# Reading a nanobody's interface with a DUF2249 protein

The target is a DUF2249 domain-containing protein from Gammaproteobacteria: MELVKIDRVRESLINQHTTPAREYQWQSLSKATISRATPTLFDELSIIFDTPDGPVYVTEMDPGFVPLIEALALDKQLPENWYVQVEAGRIFRLSLSNSS

The starting binder is a 121-residue nanobody: EVQLVESGGGVVQPGGSLRLSCAASGFTISKAIMYWYRQAAGIERELIARINMFGRTQYVDSVKGRFTISRDNSENTMYLQMNSLRAEDTGLYYCAAARYDDETGENYDYWGQGTLVTVSS

A model of the two together, with the target as the first chain:
Amino acid sequence: MELVKIDRVRESLINQHTTPAREYQWQSLSKATISRATPTLFDELSIIFDTPDGPVYVTEMDPGFVPLIEALALDKQLPENWYVQVEAGRIFRLSLSNSS
Amino acid sequence: EVQLVESGGGVVQPGGSLRLSCAASGFTISKAIMYWYRQAAGIERELIARINMFGRTQYVDSVKGRFTISRDNSENTMYLQMNSLRAEDTGLYYCAAARYDDETGENYDYWGQGTLVTVSS
Repeated sequence: MELVKIDRVRESLINQHTTPAREYQWQSLSKATISRATPTLFDELSIIFDTPDGPVYVTEMDPGFVPLIEALALDKQLPENWYVQVEAGRIFRLSLSNSS
Repeated sequence: EVQLVESGGGVVQPGGSLRLSCAASGFTISKAIMYWYRQAAGIERELIARINMFGRTQYVDSVKGRFTISRDNSENTMYLQMNSLRAEDTGLYYCAAARYDDETGENYDYWGQGTLVTVSS
């Protein structure tokens, strides 16, 4: 069902699409993009992280989508109606540097 | 203990309608991604519909326009309204859930036992 995992205790994002799984500390991630874009055939929203291994997508169909937004305080950088705006095609480019 | 219990399966004529229910316990469905799968004889179990925490719904093409997934958070229950049923819709229908647990940091997948839908003339 879902292959990207969030570890709030270790403050890391774990991409389980790779073998072995790759773990990224939140403080090592610099940018996140929220947009109506996905690697799937569905029409859905994603958070996209730039990593040394390429983009990692967390789609709105990942159970960790909302927990990740909260854990990274991305909601603090977004207007209250950000979900509706992204549905309408808005792209939010967010910084994660040193904010953890 | 987490449980998903499907109900509402039965025998129906082509063109008929049926509503399946998935009663959840042990977790809150509004904090999970909820799914309907089906499995016909001799075929791998297939995803047919899902609904996320924002209420976004997605369907495979074969059921789009005929099936509607919904949920009632106050009843902790998910539904599948199936209209314009065809013989090809015959199979075992499973509800499933995926949730993230903040305390353990783990994703958990849960499955129901399935409810049988038979579409025959």

Numbering runs sequentially along each chain rather than following an antibody scheme. The target site centers on a largely nonpolar surface formed by M61, P63, F65, V66, P67, W82 and Y83. It also includes acidic E44, E60 and E87, and an N-terminal stretch bearing M1, E2, K5 and R8.

Every structure and binding outcome here comes from computation, not experiment. Each design edits the baseline, meaning the best binder so far.

## 1. Q58Y

In CDR2, binder Q58 touches target F42 and M61 and hydrogen-bonds to E44. Is Q58Y an improvement over the baseline?

Prediction: No, it's on par. Tyrosine finds no steady contact, suggesting that glutamine's contacts are dispensable or offset elsewhere. The baseline stands.

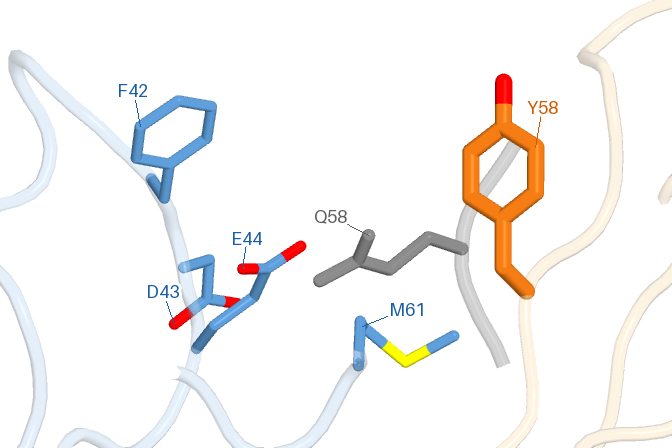
Q58Y is shown with the old side chain in gray, the new in orange, and target F42, E44 and M61 in blue. Only one of the repeated predictions is pictured each time, with dashes for its possible hydrogen bonds; only those that persist from model to model count as bonds in the text.

## 2. D109E

Binder D109, in CDR3, rests against target M1. If we make D109E, do we lose affinity?

Prediction: No, modelled affinity is kept. The longer glutamate only grazes M1, so this contact probably matters little. The edit is not adopted.

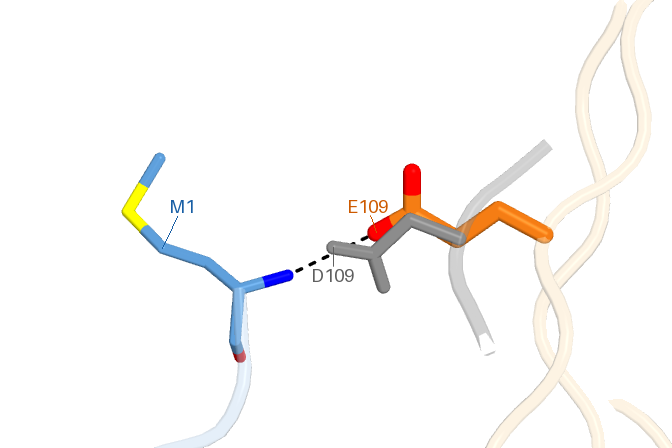
D109E is shown beside target M1.

## 3. R50W

Binder R50, in CDR2, forms a salt bridge with target E44 and touches M61. True or false: with R50W, the binder no longer binds as well as the baseline.

Prediction: True, it is expected to bind less well. Tryptophan meets target F42 and M61, but the salt bridge disappears, as does binder N52's hydrogen bond to the target E60 backbone. Aromatic bulk seems a poor substitute for charge here.

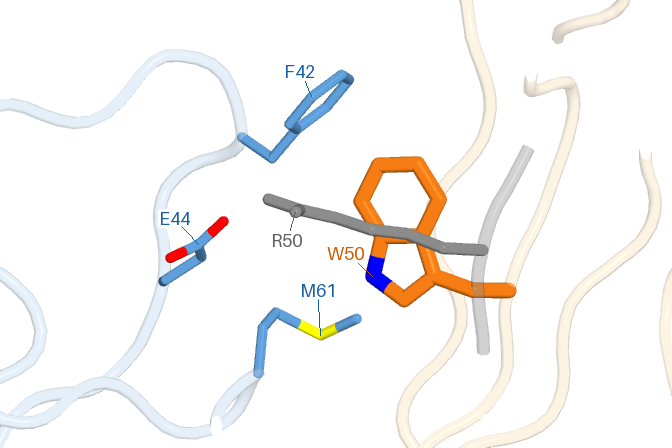
R50W appears with target F42, E44 and M61.

## 4. R50T and F54G

Binder R50 pairs with target E44, while F54, also in CDR2, nestles against target F65, V66, W82 and Y83. Would R50T with F54G hurt binding?

Prediction: Yes, it's predicted to hurt badly. No reliable bound arrangement emerges. Removing both a charge and an aromatic ring plausibly explains this, though their shares are unknown.

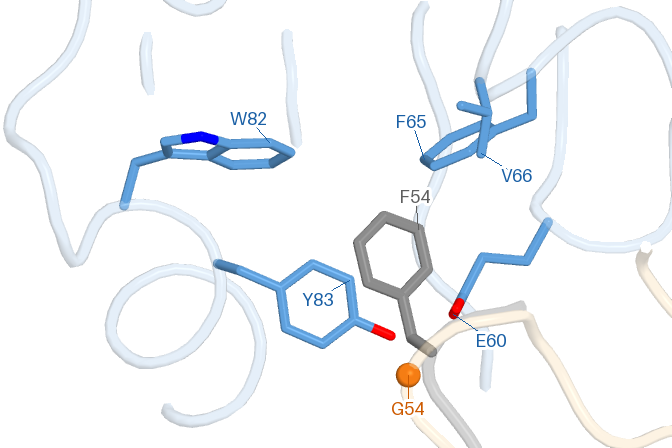
F54G is shown with target F65, V66, W82 and Y83.

## 5. I33V

In CDR1, binder I33 lies against target M61, D62 and P63. Does I33V gain or lose affinity?

Prediction: Neither; computed affinity is conserved. The smaller valine gives up target D62 but keeps M61 and P63, which appears sufficient. The baseline retains isoleucine.

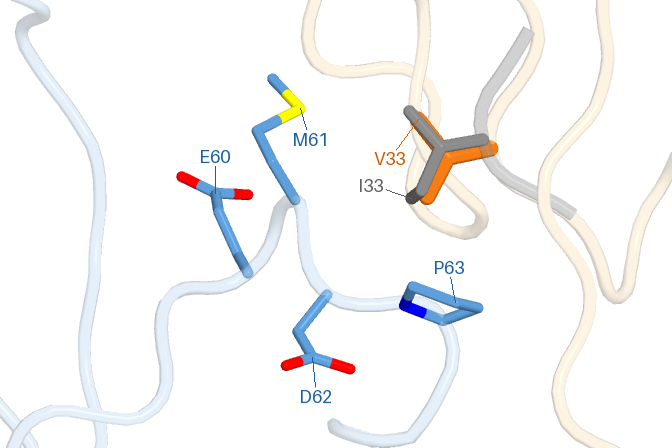
I33V appears beside target M61, D62 and P63.

## 6. R56W and D102W

Binder R56, in CDR2, forms salt bridges with target E60 and E87 and hydrogen-bonds to Y83. Binder D102, in CDR3, pairs with target R8. Is R56W with D102W an improvement?

Prediction: No, it's a large step backward. The binder cannot be placed with confidence. Lost charge pairs or added bulk at either position could be responsible.

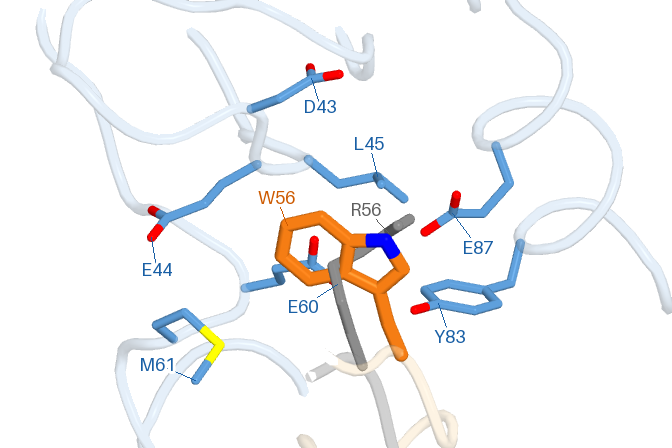
R56W is shown with target E60, M61, Y83 and E87.

## 7. M53K

Binder M53, in CDR2, touches target P63 and V66. If we make M53K, do we lose affinity?

Prediction: No, affinity should hold. Lysine keeps the contact with target V66, perhaps through the hydrocarbon portion of its side chain. The baseline is unchanged.

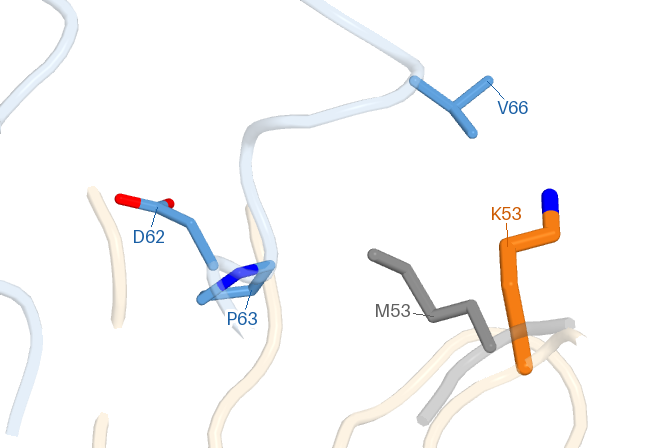
M53K appears with target D62, P63 and V66.

## 8. Q58F

Q58F removes the binder amide that hydrogen-bonds to target E44. True or false: the binder no longer binds as well as the baseline.

Prediction: False; it is expected to bind about as well. Phenylalanine leans on target F42, and binder R56 gains a salt bridge with target D43, possibly offsetting lost contacts. Glutamine stays.

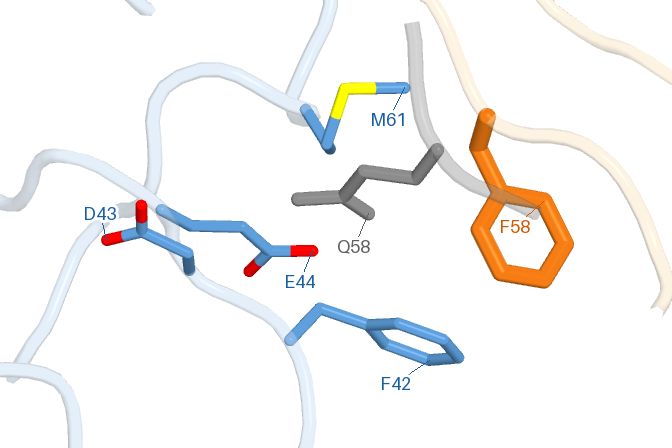
Q58F is shown with target F42, D43, E44 and M61.

## 9. F54Y and Q58G

Binder F54 occupies the target's aromatic patch, and binder Q58 reaches target F42, E44 and M61. Would F54Y with Q58G hurt binding?

Prediction: Yes, it's predicted to hurt severely, leaving no trustworthy model of the complex. Tyrosine's hydroxyl may fit the patch poorly, or glycine may loosen CDR2. This design cannot separate the two.

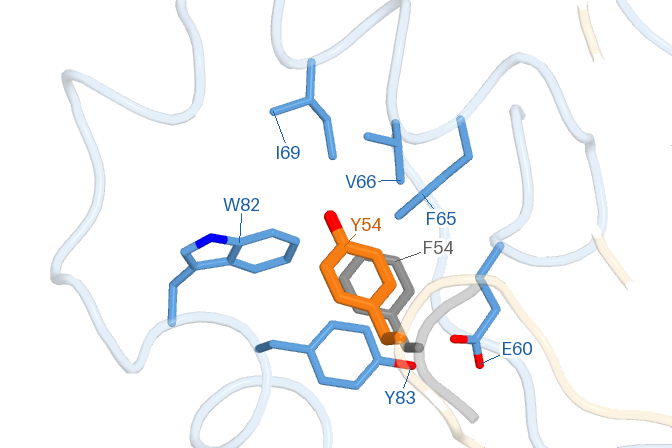
F54Y appears with target F65, V66, W82 and Y83.

## 10. Q58W

Q58W puts the largest aromatic side chain where the binder's glutamine meets target F42, E44 and M61. Does it gain or lose affinity?

Prediction: Neither; modelled affinity is conserved. Tryptophan contacts only target F42. The position seems to accept aromatic rings without benefiting from them, and the starting binder remains the baseline.

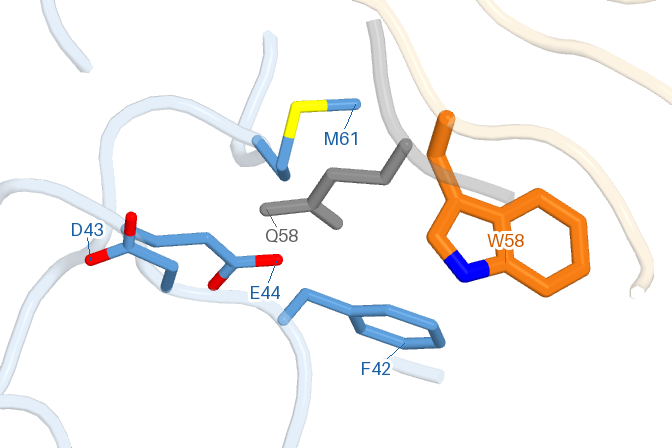
Q58W is shown beside target F42, E44 and M61.

## 11. I33M and D102V

Binder I33 touches target M61, D62 and P63, while binder D102 forms a salt bridge with target R8. Is I33M with D102V an improvement?

Prediction: Yes, computed binding improves, and both edits enter the baseline. Methionine keeps target M61 and P63, while valine trades the salt bridge for contact with target P67 and A71. That nonpolar packing against a helix may explain the gain, but neither edit is tested alone.

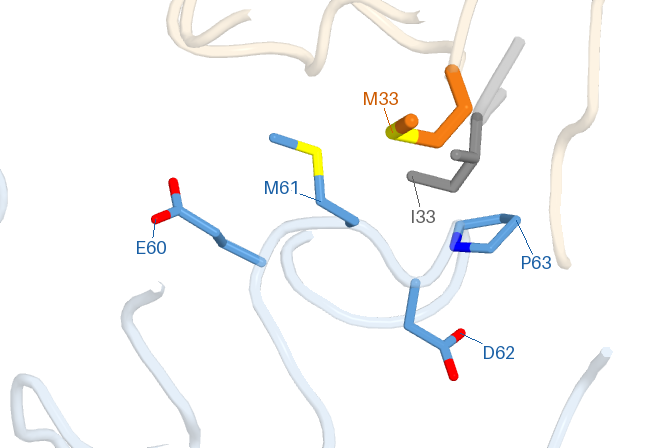
I33M appears with target M61, D62 and P63.

## 12. M33L and V102T

Binder M33 now rests on target M61 and P63, and binder V102 on target P67 and A71. If we make M33L and V102T, do we lose affinity?

Prediction: Yes, predicted affinity falls sharply. Leucine keeps methionine's partners, but threonine leaves the helix and merely brushes target R8. Its hydroxyl may suit the nonpolar surface poorly. CDR2 contacts also shift, however, and leucine's branched shape could contribute.

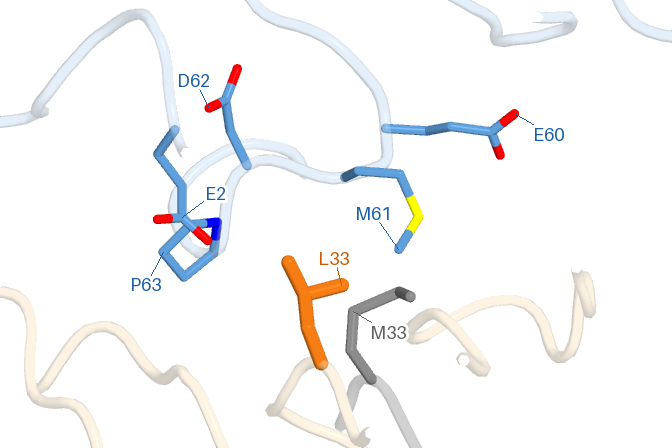
M33L is shown with target M61, D62 and P63.

## 13. Y35W and R56Y

Binder Y35, in CDR1, only skims target M61 and P63, whereas binder R56 pairs with target E60 and E87. True or false: with Y35W and R56Y, the binder no longer binds as well as the baseline.

Prediction: True, it is expected to bind far less well. Its position on the target becomes uncertain. Losing arginine's charge is a plausible cause, as is crowding by tryptophan.

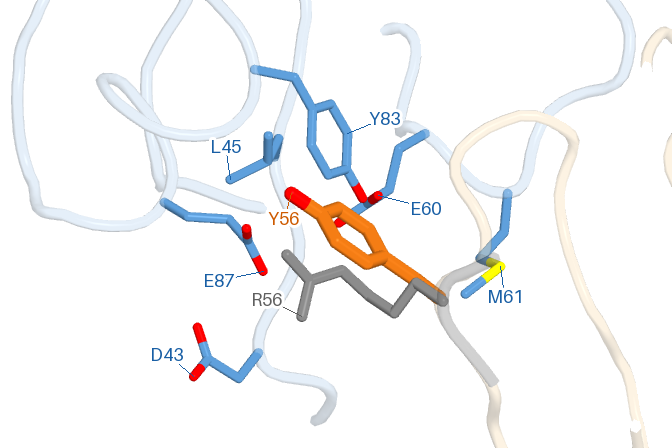
R56Y, laid onto the earlier design's pose, appears with target E60, M61, Y83 and E87.

## 14. N52S and M53I

In CDR2, binder N52 hydrogen-bonds to both the side chain and backbone of target E60, and binder M53 touches target P63 and V66. Would N52S with M53I hurt binding?

Prediction: Yes, it's predicted to hurt greatly. Serine misses the backbone bond, isoleucine keeps only target V66, and binder R50 loses its salt bridge with target E44. Together the edits appear to disturb CDR2's polar network.

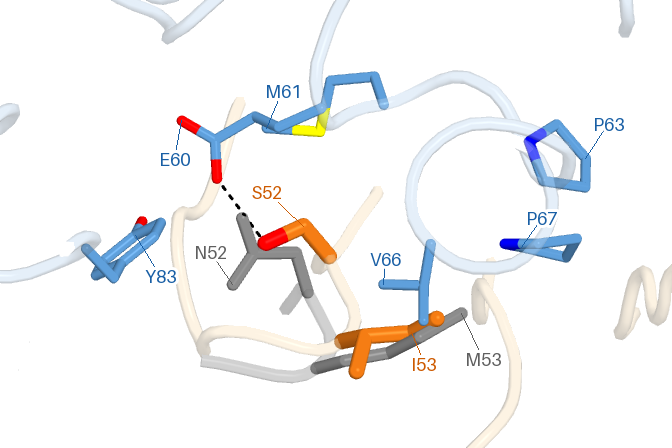
N52S and M53I are shown with target E60, M61, P63 and V66.

## 15. N107D

In the baseline, binder N107 in CDR3 hardly reaches target E2. Does N107D gain or lose affinity?

Prediction: It gains a great deal of computed affinity and becomes the baseline. Aspartate forms a salt bridge with target K5, hydrogen-bonds to the E2 backbone and touches M1. The backbone of binder G105 also bonds to target K5, and binder Y100 reaches target L68. Adding negative charge with little change in size probably secures CDR3 against the target's N-terminal stretch.

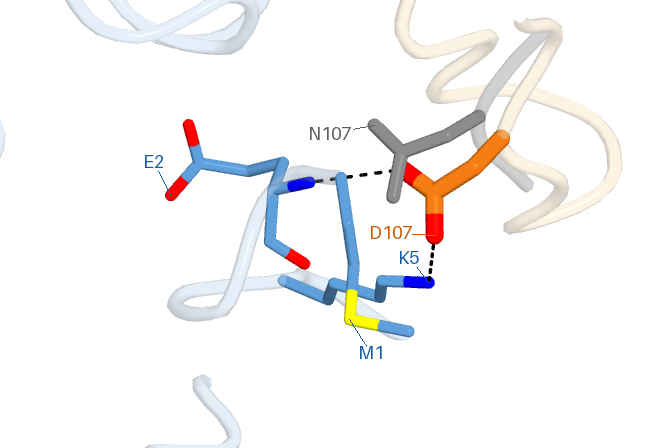
N107D appears with target M1, E2 and K5.

## 16. R56L

Binder R56 lies along target E60 and M61 and forms salt bridges with E60 and E87. Is R56L an improvement over the baseline?

Prediction: No, it's a step backward. Leucine preserves the packing but forms neither salt bridge, and binder R50 loses its bridge to target E44. This single edit suggests that arginine's charge matters here.

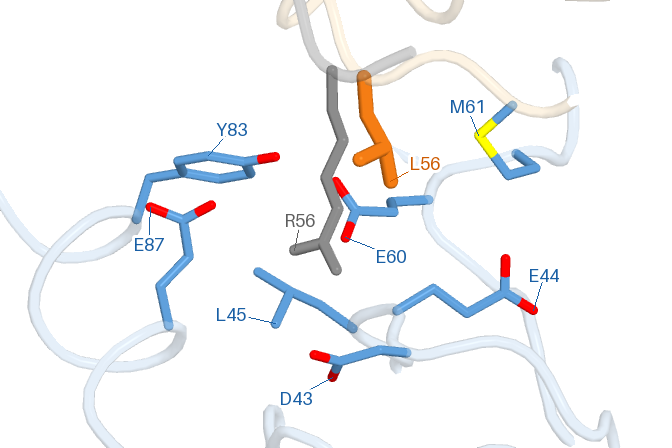
R56L is shown with target E44, E60, M61 and E87.

## What this target wants

The best design carries I33M, D102V and N107D. Its interface is modelled with confidence, and it is predicted to bind far better than the start.

Its sequence is: EVQLVESGGGVVQPGGSLRLSCAASGFTISKAMMYWYRQAAGIERELIARINMFGRTQYVDSVKGRFTISRDNSENTMYLQMNSLRAEDTGLYYCAAARYDVETGEDYDYWGQGTLVTVSS

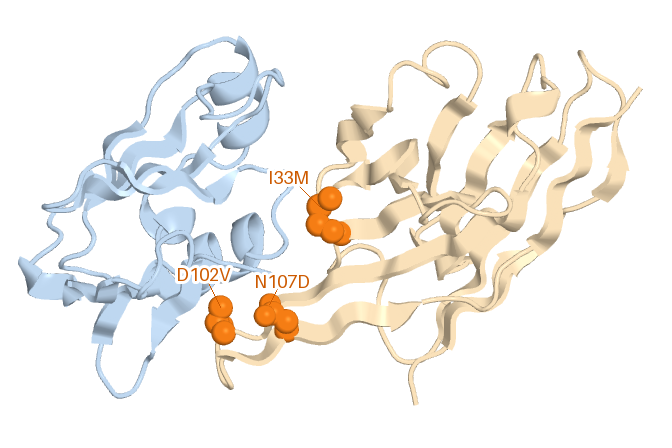
The final complex shows the target in pale blue and the binder in pale orange, with side chains that differ from the start as orange spheres.

The predictions favor complementary charges around a nonpolar center. In CDR2, that means positive R50 facing target E44, positive R56 facing target E60 and E87, and N52 hydrogen-bonding to target E60. In CDR3, it means negative D107 facing target K5, the clearest gain from a single edit. Binder E103 also pairs with target R8 in the final model.

For the center, the predictions favor binder M33 on target M61 and P63 together with the small, hydrophobic binder V102 on target P67 and A71. They also keep binder F54 in the aromatic patch and binder Y100 along target P63, G64 and L68, although F54 is never edited alone and Y100 is never edited.

Individually, I33V, M53K, D109E and aromatic rings at binder position 58 make little predicted difference. The predictions argue against swapping either interface arginine for a hydrophobic residue, and suggest caution with combined edits that alter binder N52 or F54 or make position 102 polar.